Engineer: What surface does this minibinder cover on its target, a transcriptional regulator from Hyphomicrobiales?

The target, possibly one domain of the protein, is: MTPIARPVTDYVEKAATAWDGAAPDWIVVLAEACSKSSQSAVAKKVGYSAPTLSAVLGNAYKGNMAKVEEAVRWQLIGETVPCPQLGTMRKTECQEWQEKPYAATSSHRVAMFRACRDGCPYSRITINTEKDA

The 73-residue starting binder is: SMSDFEYMKELAKQAAPSLSPEEQRQMADMIDYFMYGPEGPAARYYSERDLKRMARRNRYMREIYDYFMGDDD

Folding the sequences together gives this model.
Amino acid sequence: MTPIARPVTDYVEKAATAWDGAAPDWIVVLAEACSKSSQSAVAKKVGYSAPTLSAVLGNAYKGNMAKVEEAVRWQLIGETVPCPQLGTMRKTECQEWQEKPYAATSSHRVAMFRACRDGCPYSRITINTEKDA
Amino acid sequence: SMSDFEYMKELAKQAAPSLSPEEQRQMADMIDYFMYGPEGPAARYYSERDLKRMARRNRYMREIYDYFMGDDD
């Protein structure tokens, strides 16, 4: 027998319904993020599982809701930096670019590698070159 | 749109004639797992690996699993 048609998931509408129209701002941000990519991808980004996010969006999560809120605020709402190369991005994205090793896979990859090492004020990379050398 | 719980309940209703009592319990536990997450009661007995194995064996459980785990495999 053919199963019933899978509903089209509107994560924002799901959260609005489950939270009775009173979804907190971080829940709305979480739902919007799931819509832009996927529930599983967002779960990985915030350090939880897809079932956890499903339960949180459905207002049924039995674990520590405040810890999930903290993770969402840190990973999805968190501070941004004006990247000189790519414009405004989240701090976590900036750190990921800094940590990527050199790879000539695309001109964008090479440009970012160099930009993070060419005087970027937000870079945490130690510059190996000493002036008096 | 249809809530996640309503969808899973409808799948369970359609599946019930083809499920053994043990399979009906497994499907109910899978539904509970996805409704309440890994901090819920079903997570004491089932890992994500167990749910994936159940989904391989039964088309209705596969539909629940795929619905929540998405297309990101």

Analyst: The site takes in the target's N-terminal loop, several helical stretches and a loop further along the chain. All structures and effects here come from a model, and none is measured in an experiment.

Engineer: What does G70D do, in the binder's C-terminal tail?

Analyst: It is predicted to strengthen binding greatly. The starting design has no reliable placement on the target, whereas D70 hydrogen bonds to target Y11 and the Q39 backbone, uses its own backbone to bond with S38, and rests against all three. Aspartate probably supplies a polar anchor that glycine cannot. This variant becomes the current lead.

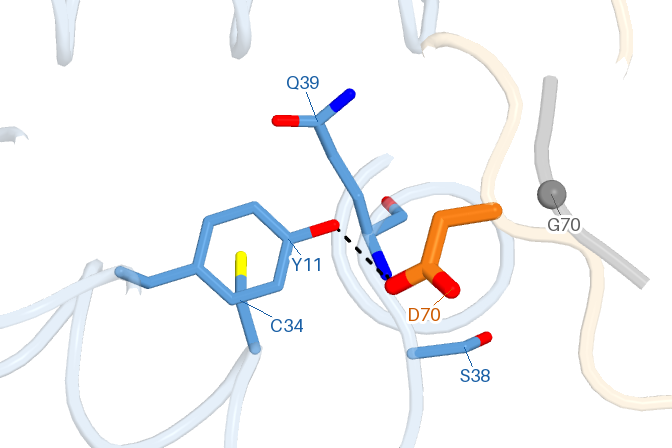
G70D is shown with the old residue in gray, the new one in orange, and target Y11, C34, S38 and Q39 in blue. Throughout, dashed lines are the polar contacts of just the one model drawn; some don't hold up in repeat predictions, and the text doesn't count them.

Engineer: And D66E, in the binder's fifth helix?

Analyst: Predicted binding is improved. D66 only grazes target R6, while E66 forms a salt bridge with it. The extra methylene seems to bring the same negative charge within reach. Binder Q14 loses a hydrogen bond to the target T2 backbone, but the substitution is carried forward.

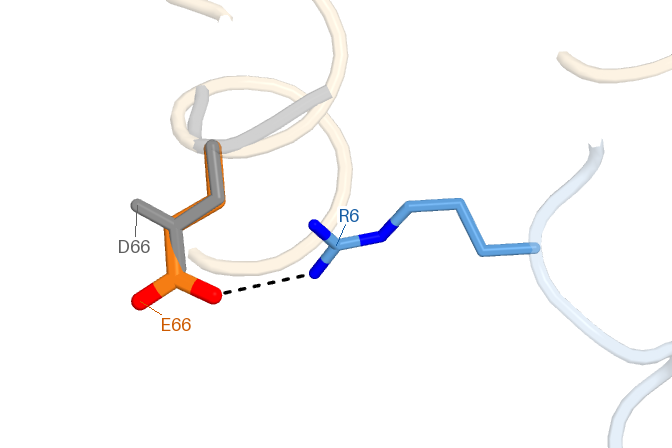
D66E is shown beside target R6.

Engineer: What about E66Q at that same position?

Analyst: That is expected to reduce affinity sharply, so E66 stays. The salt bridge to target R6 becomes a hydrogen bond, suggesting that charge matters as well as length. Binder Q14 regains its bond to T2, but the backbones of binder F34, M69 and D70 lose bonds to target S54, S40 and S38, respectively.

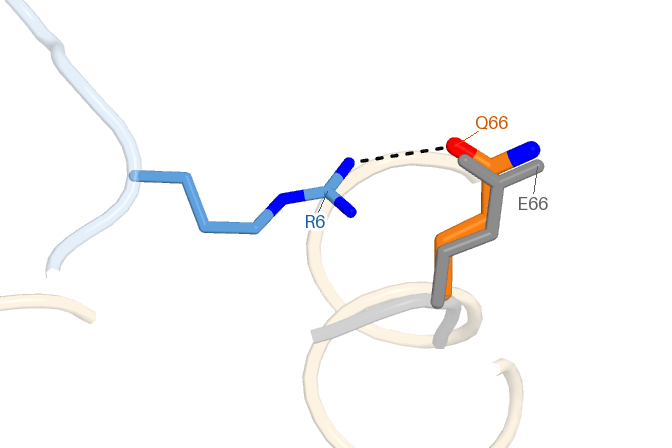
E66Q is shown beside target R6.

Engineer: How does E63L fare, a turn earlier in that helix?

Analyst: It is much less likely to bind, by the model. E63 lies against target R6 and forms a salt bridge with it, and with leucine the binder has no dependable pose. A hydrophobic side chain presumably cannot replace that charge pairing.

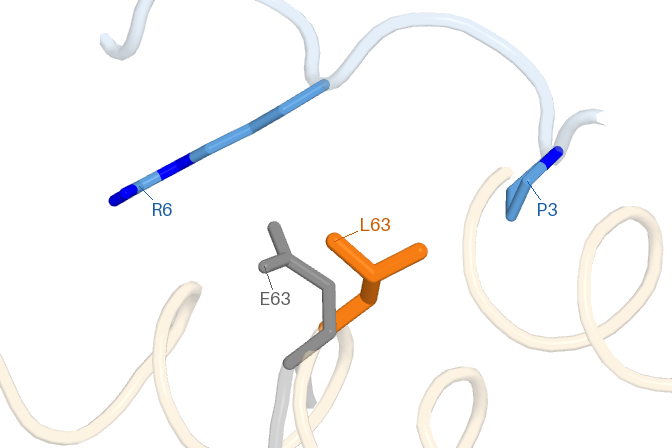
E63L is shown with target P3 and R6.

Engineer: What happens with E22R, in the binder's second helix?

Analyst: The predicted effect is strongly negative. E22 has no consistent contact with the target, yet the variant cannot be placed with confidence. The contacts do not explain this result.

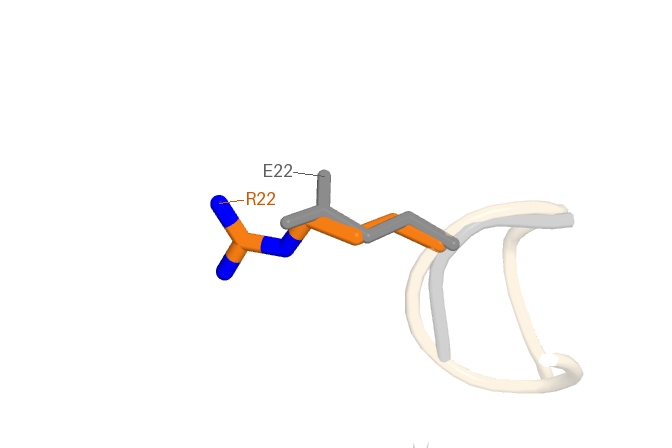
E22R is shown, with no target residue near enough to draw.

Engineer: And D70G, returning the tail to glycine?

Analyst: Predicted binding is greatly reduced. G70 keeps none of the steady contacts with target Y11, S38 and Q39. Binder M2, F34 and M69 also lose interactions with target P7, S54 and S40, and new ones from binder Q14 to I4 and F68 to S54 do not compensate. This supports reading D70 as an anchor, and it stays.

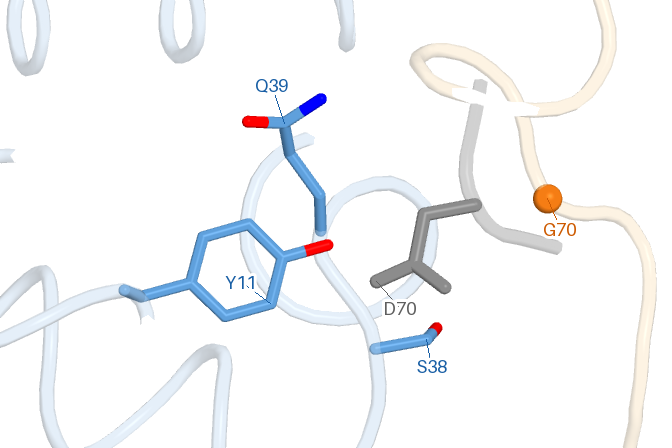
D70G is shown with target Y11, S38 and Q39.

Engineer: What does Y36K do, in the binder's second helix?

Analyst: It is predicted to weaken binding considerably. Y36 sits against A60 and K62 in a target loop, and the lysine variant has no reliable placement. It gives up a broad ring and may also be repelled by K62.

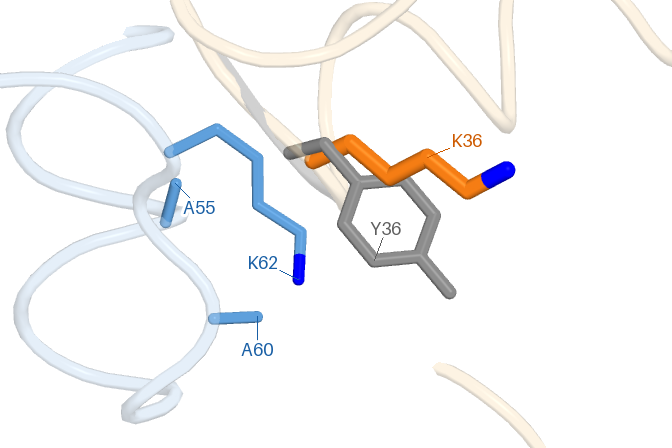
Y36K is shown with target A55, A60 and K62.

Engineer: How about Y36R?

Analyst: This too is expected to reduce affinity greatly, and the pose is again uncertain. Arginine has a flat end group but shares lysine's charge. The two variants cannot separate loss of the ring from repulsion by target K62. The current lead keeps Y36.

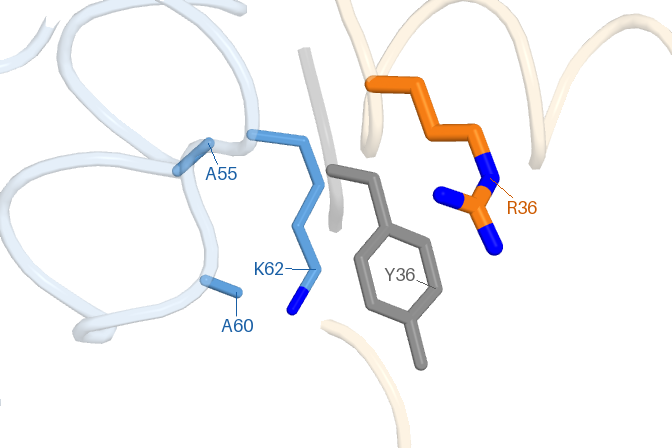
Y36R is shown with target A55, A60 and K62.

Engineer: And Y7V, in the binder's first helix?

Analyst: By the model, the variant is far less likely to bind. Y7 lies across target I4, R6 and P7, while the valine variant finds no convincing pose. Valine is probably too short to span that stretch, and it is also less suited to a helix.

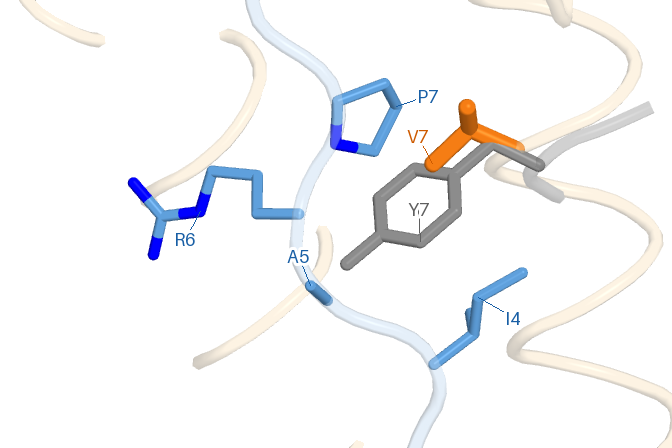
Y7V is shown with target I4, A5, R6 and P7.

Engineer: Back in the fifth helix, what does E63K do?

Analyst: Its predicted effect is strongly negative. Lysine puts a positive charge where E63 pairs with target R6, plausibly turning attraction into repulsion, and the binder's placement becomes unreliable.

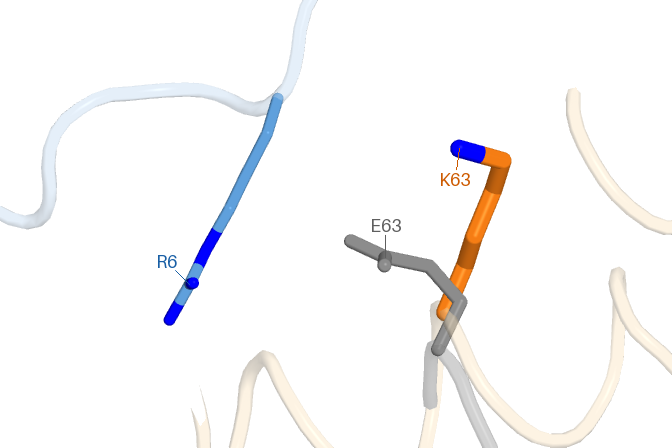
E63K is shown beside target R6.

Engineer: What about M2I, at the binder's N-terminus?

Analyst: Predicted binding is sharply reduced. M2 rests on target P7, and with isoleucine no trustworthy pose emerges. A branched side chain may fit less well than flexible methionine, though that contact hardly accounts for so large an effect.

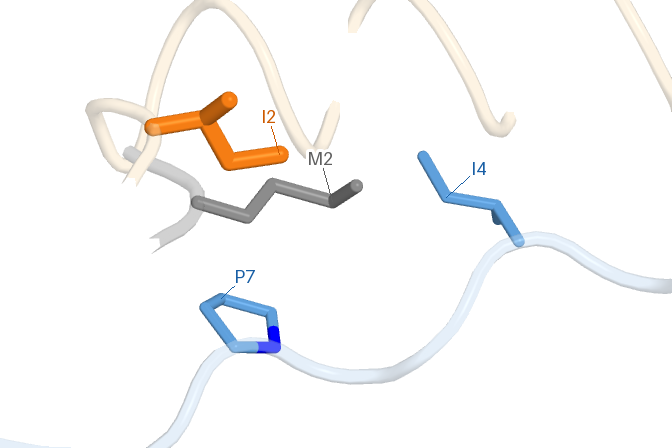
M2I is shown with target I4 and P7.

Engineer: How does E63Q compare with the current lead?

Analyst: It is predicted to weaken binding greatly, leaving the pose unresolved. Glutamine keeps roughly the shape of glutamate but cannot form the salt bridge to target R6. Together with leucine and lysine, it points to a need for negative charge here, and E63 is retained.

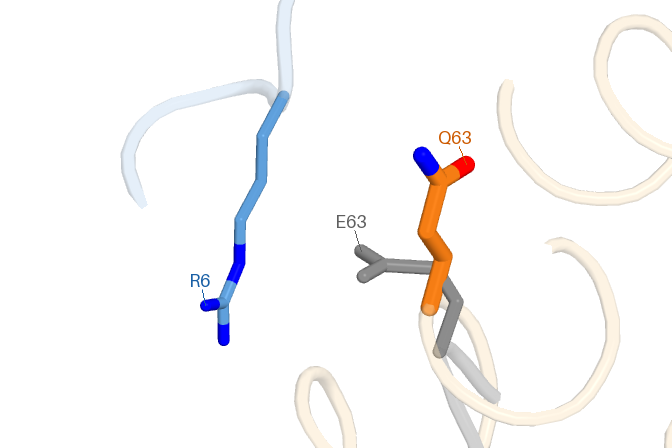
E63Q is shown beside target R6.

Engineer: And F68M, toward the end of the fifth helix?

Analyst: It is expected to enhance affinity. Both residues hydrogen bond to target Q39 through their backbone. Elsewhere, binder D70 gains a bond between its backbone and that of Q39, while binder M2 loses its contact with target P7. Flexible methionine may let the tail settle better, though the evidence is indirect. The current lead now includes M68.

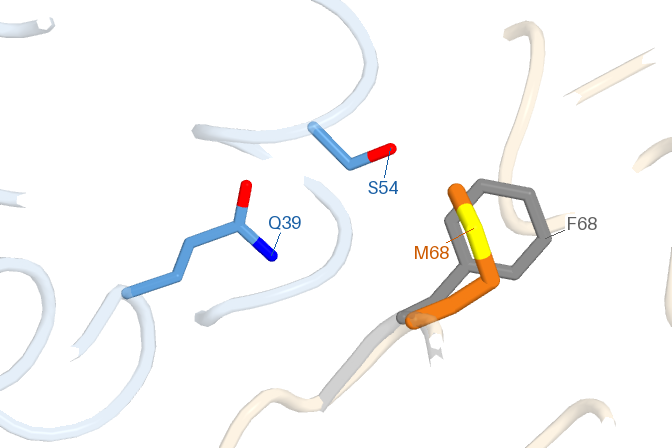
F68M is shown with target Q39 and S54.

Engineer: What happens with L11E, in the binder's first helix?

Analyst: The model makes it much less likely to bind. L11 has no lasting target contact, yet the variant lacks a dependable pose, so the contacts offer no explanation. One possibility is that a charge here disturbs the binder's own packing.

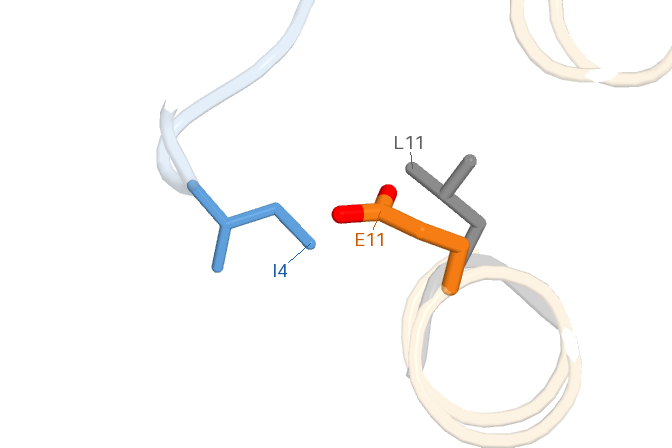
L11E is shown with target I4.

Engineer: How about E39D, in the loop after the binder's second helix?

Analyst: Predicted binding is reduced. E39 lies along target Y61, K62 and G63. D39 gains a hydrogen bond to Y61 but packs only against G63, and binder S1 loses its hydrogen bond to target E13. The longer side chain appears to cover this loop better, so E39 stays.

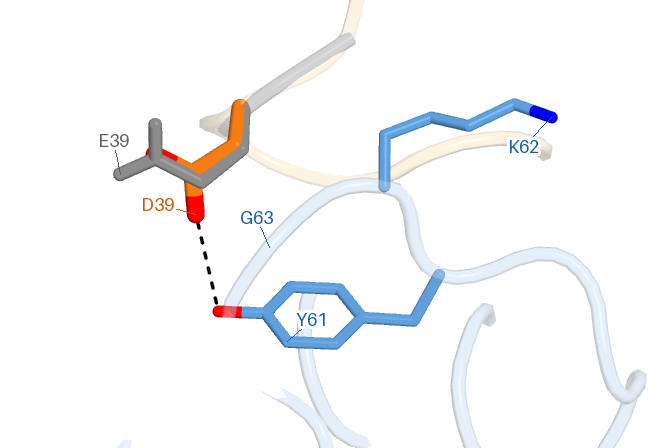
E39D is shown with target Y61, K62 and G63.

Engineer: What does Y33H do, in the second helix?

Analyst: The predicted effect is large and negative. Both rings touch target P51, but the variant loses the contact of binder P38 with P51, the bond from binder S1 to E13, and a backbone bond between binder D70 and S40. The smaller, more polar ring may shift how the whole binder sits.

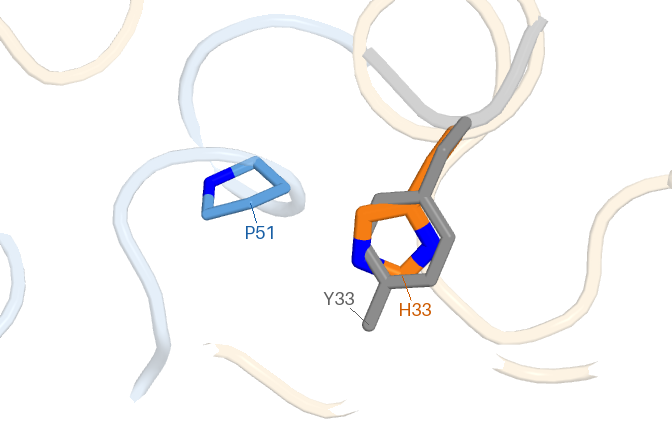
Y33H is shown beside target P51.

Engineer: And M68Q, in the fifth helix?

Analyst: It is expected to reduce affinity greatly. M68 bonds to target Q39 through its backbone, which glutamine could also do, yet the variant has no reliable pose. Since both phenylalanine and methionine support one, the position seems to need a nonpolar side chain.

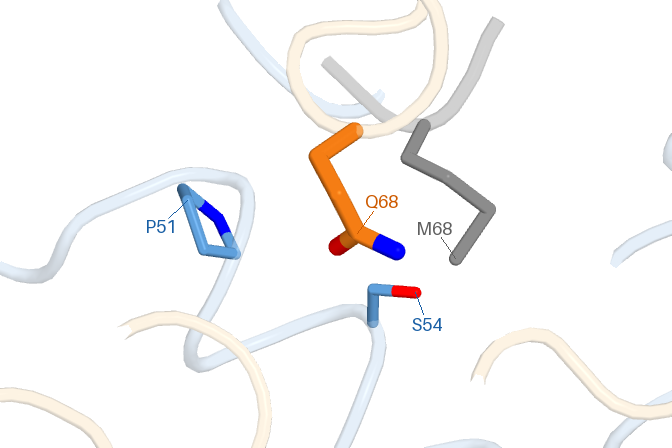
M68Q is shown with target P51 and S54.

Engineer: Which design comes out best overall?

Analyst: The one combining G70D, D66E and F68M, which by the model is far more likely to bind than the start and has a confidently predicted interface.

Its sequence is: SMSDFEYMKELAKQAAPSLSPEEQRQMADMIDYFMYGPEGPAARYYSERDLKRMARRNRYMREIYEYMMDDDD

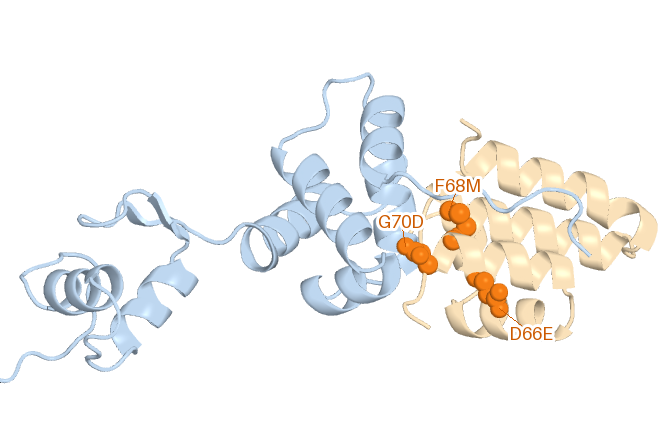
The final complex is shown with the target in pale blue, the binder in pale orange, and the side chains from D66E, F68M and G70D as orange spheres.

Engineer: So what does this target want from a binder?

Analyst: The predictions favor well-placed acidic side chains: aspartate at binder position 70, against target Y11, S38 and Q39, and glutamates at 63 and 66, paired with target R6. Reach appears to count too, since glutamate does better than aspartate at both 66 and 39.

They also favor tyrosines for packing, with binder Y7 across target I4, R6 and P7, Y33 on target P51, and Y36 against target A60 and K62. At binder position 68, nonpolar, flexible methionine is the best of the residues tried.

They argue against glycine at 70, neutral or positive replacements for the acids facing R6, smaller side chains at 7 and 33, basic residues at 36 and glutamine at 68. Binder M2, L11 and E22 are also best kept, because a residue without a steady target contact in the best design may still matter to predicted binding.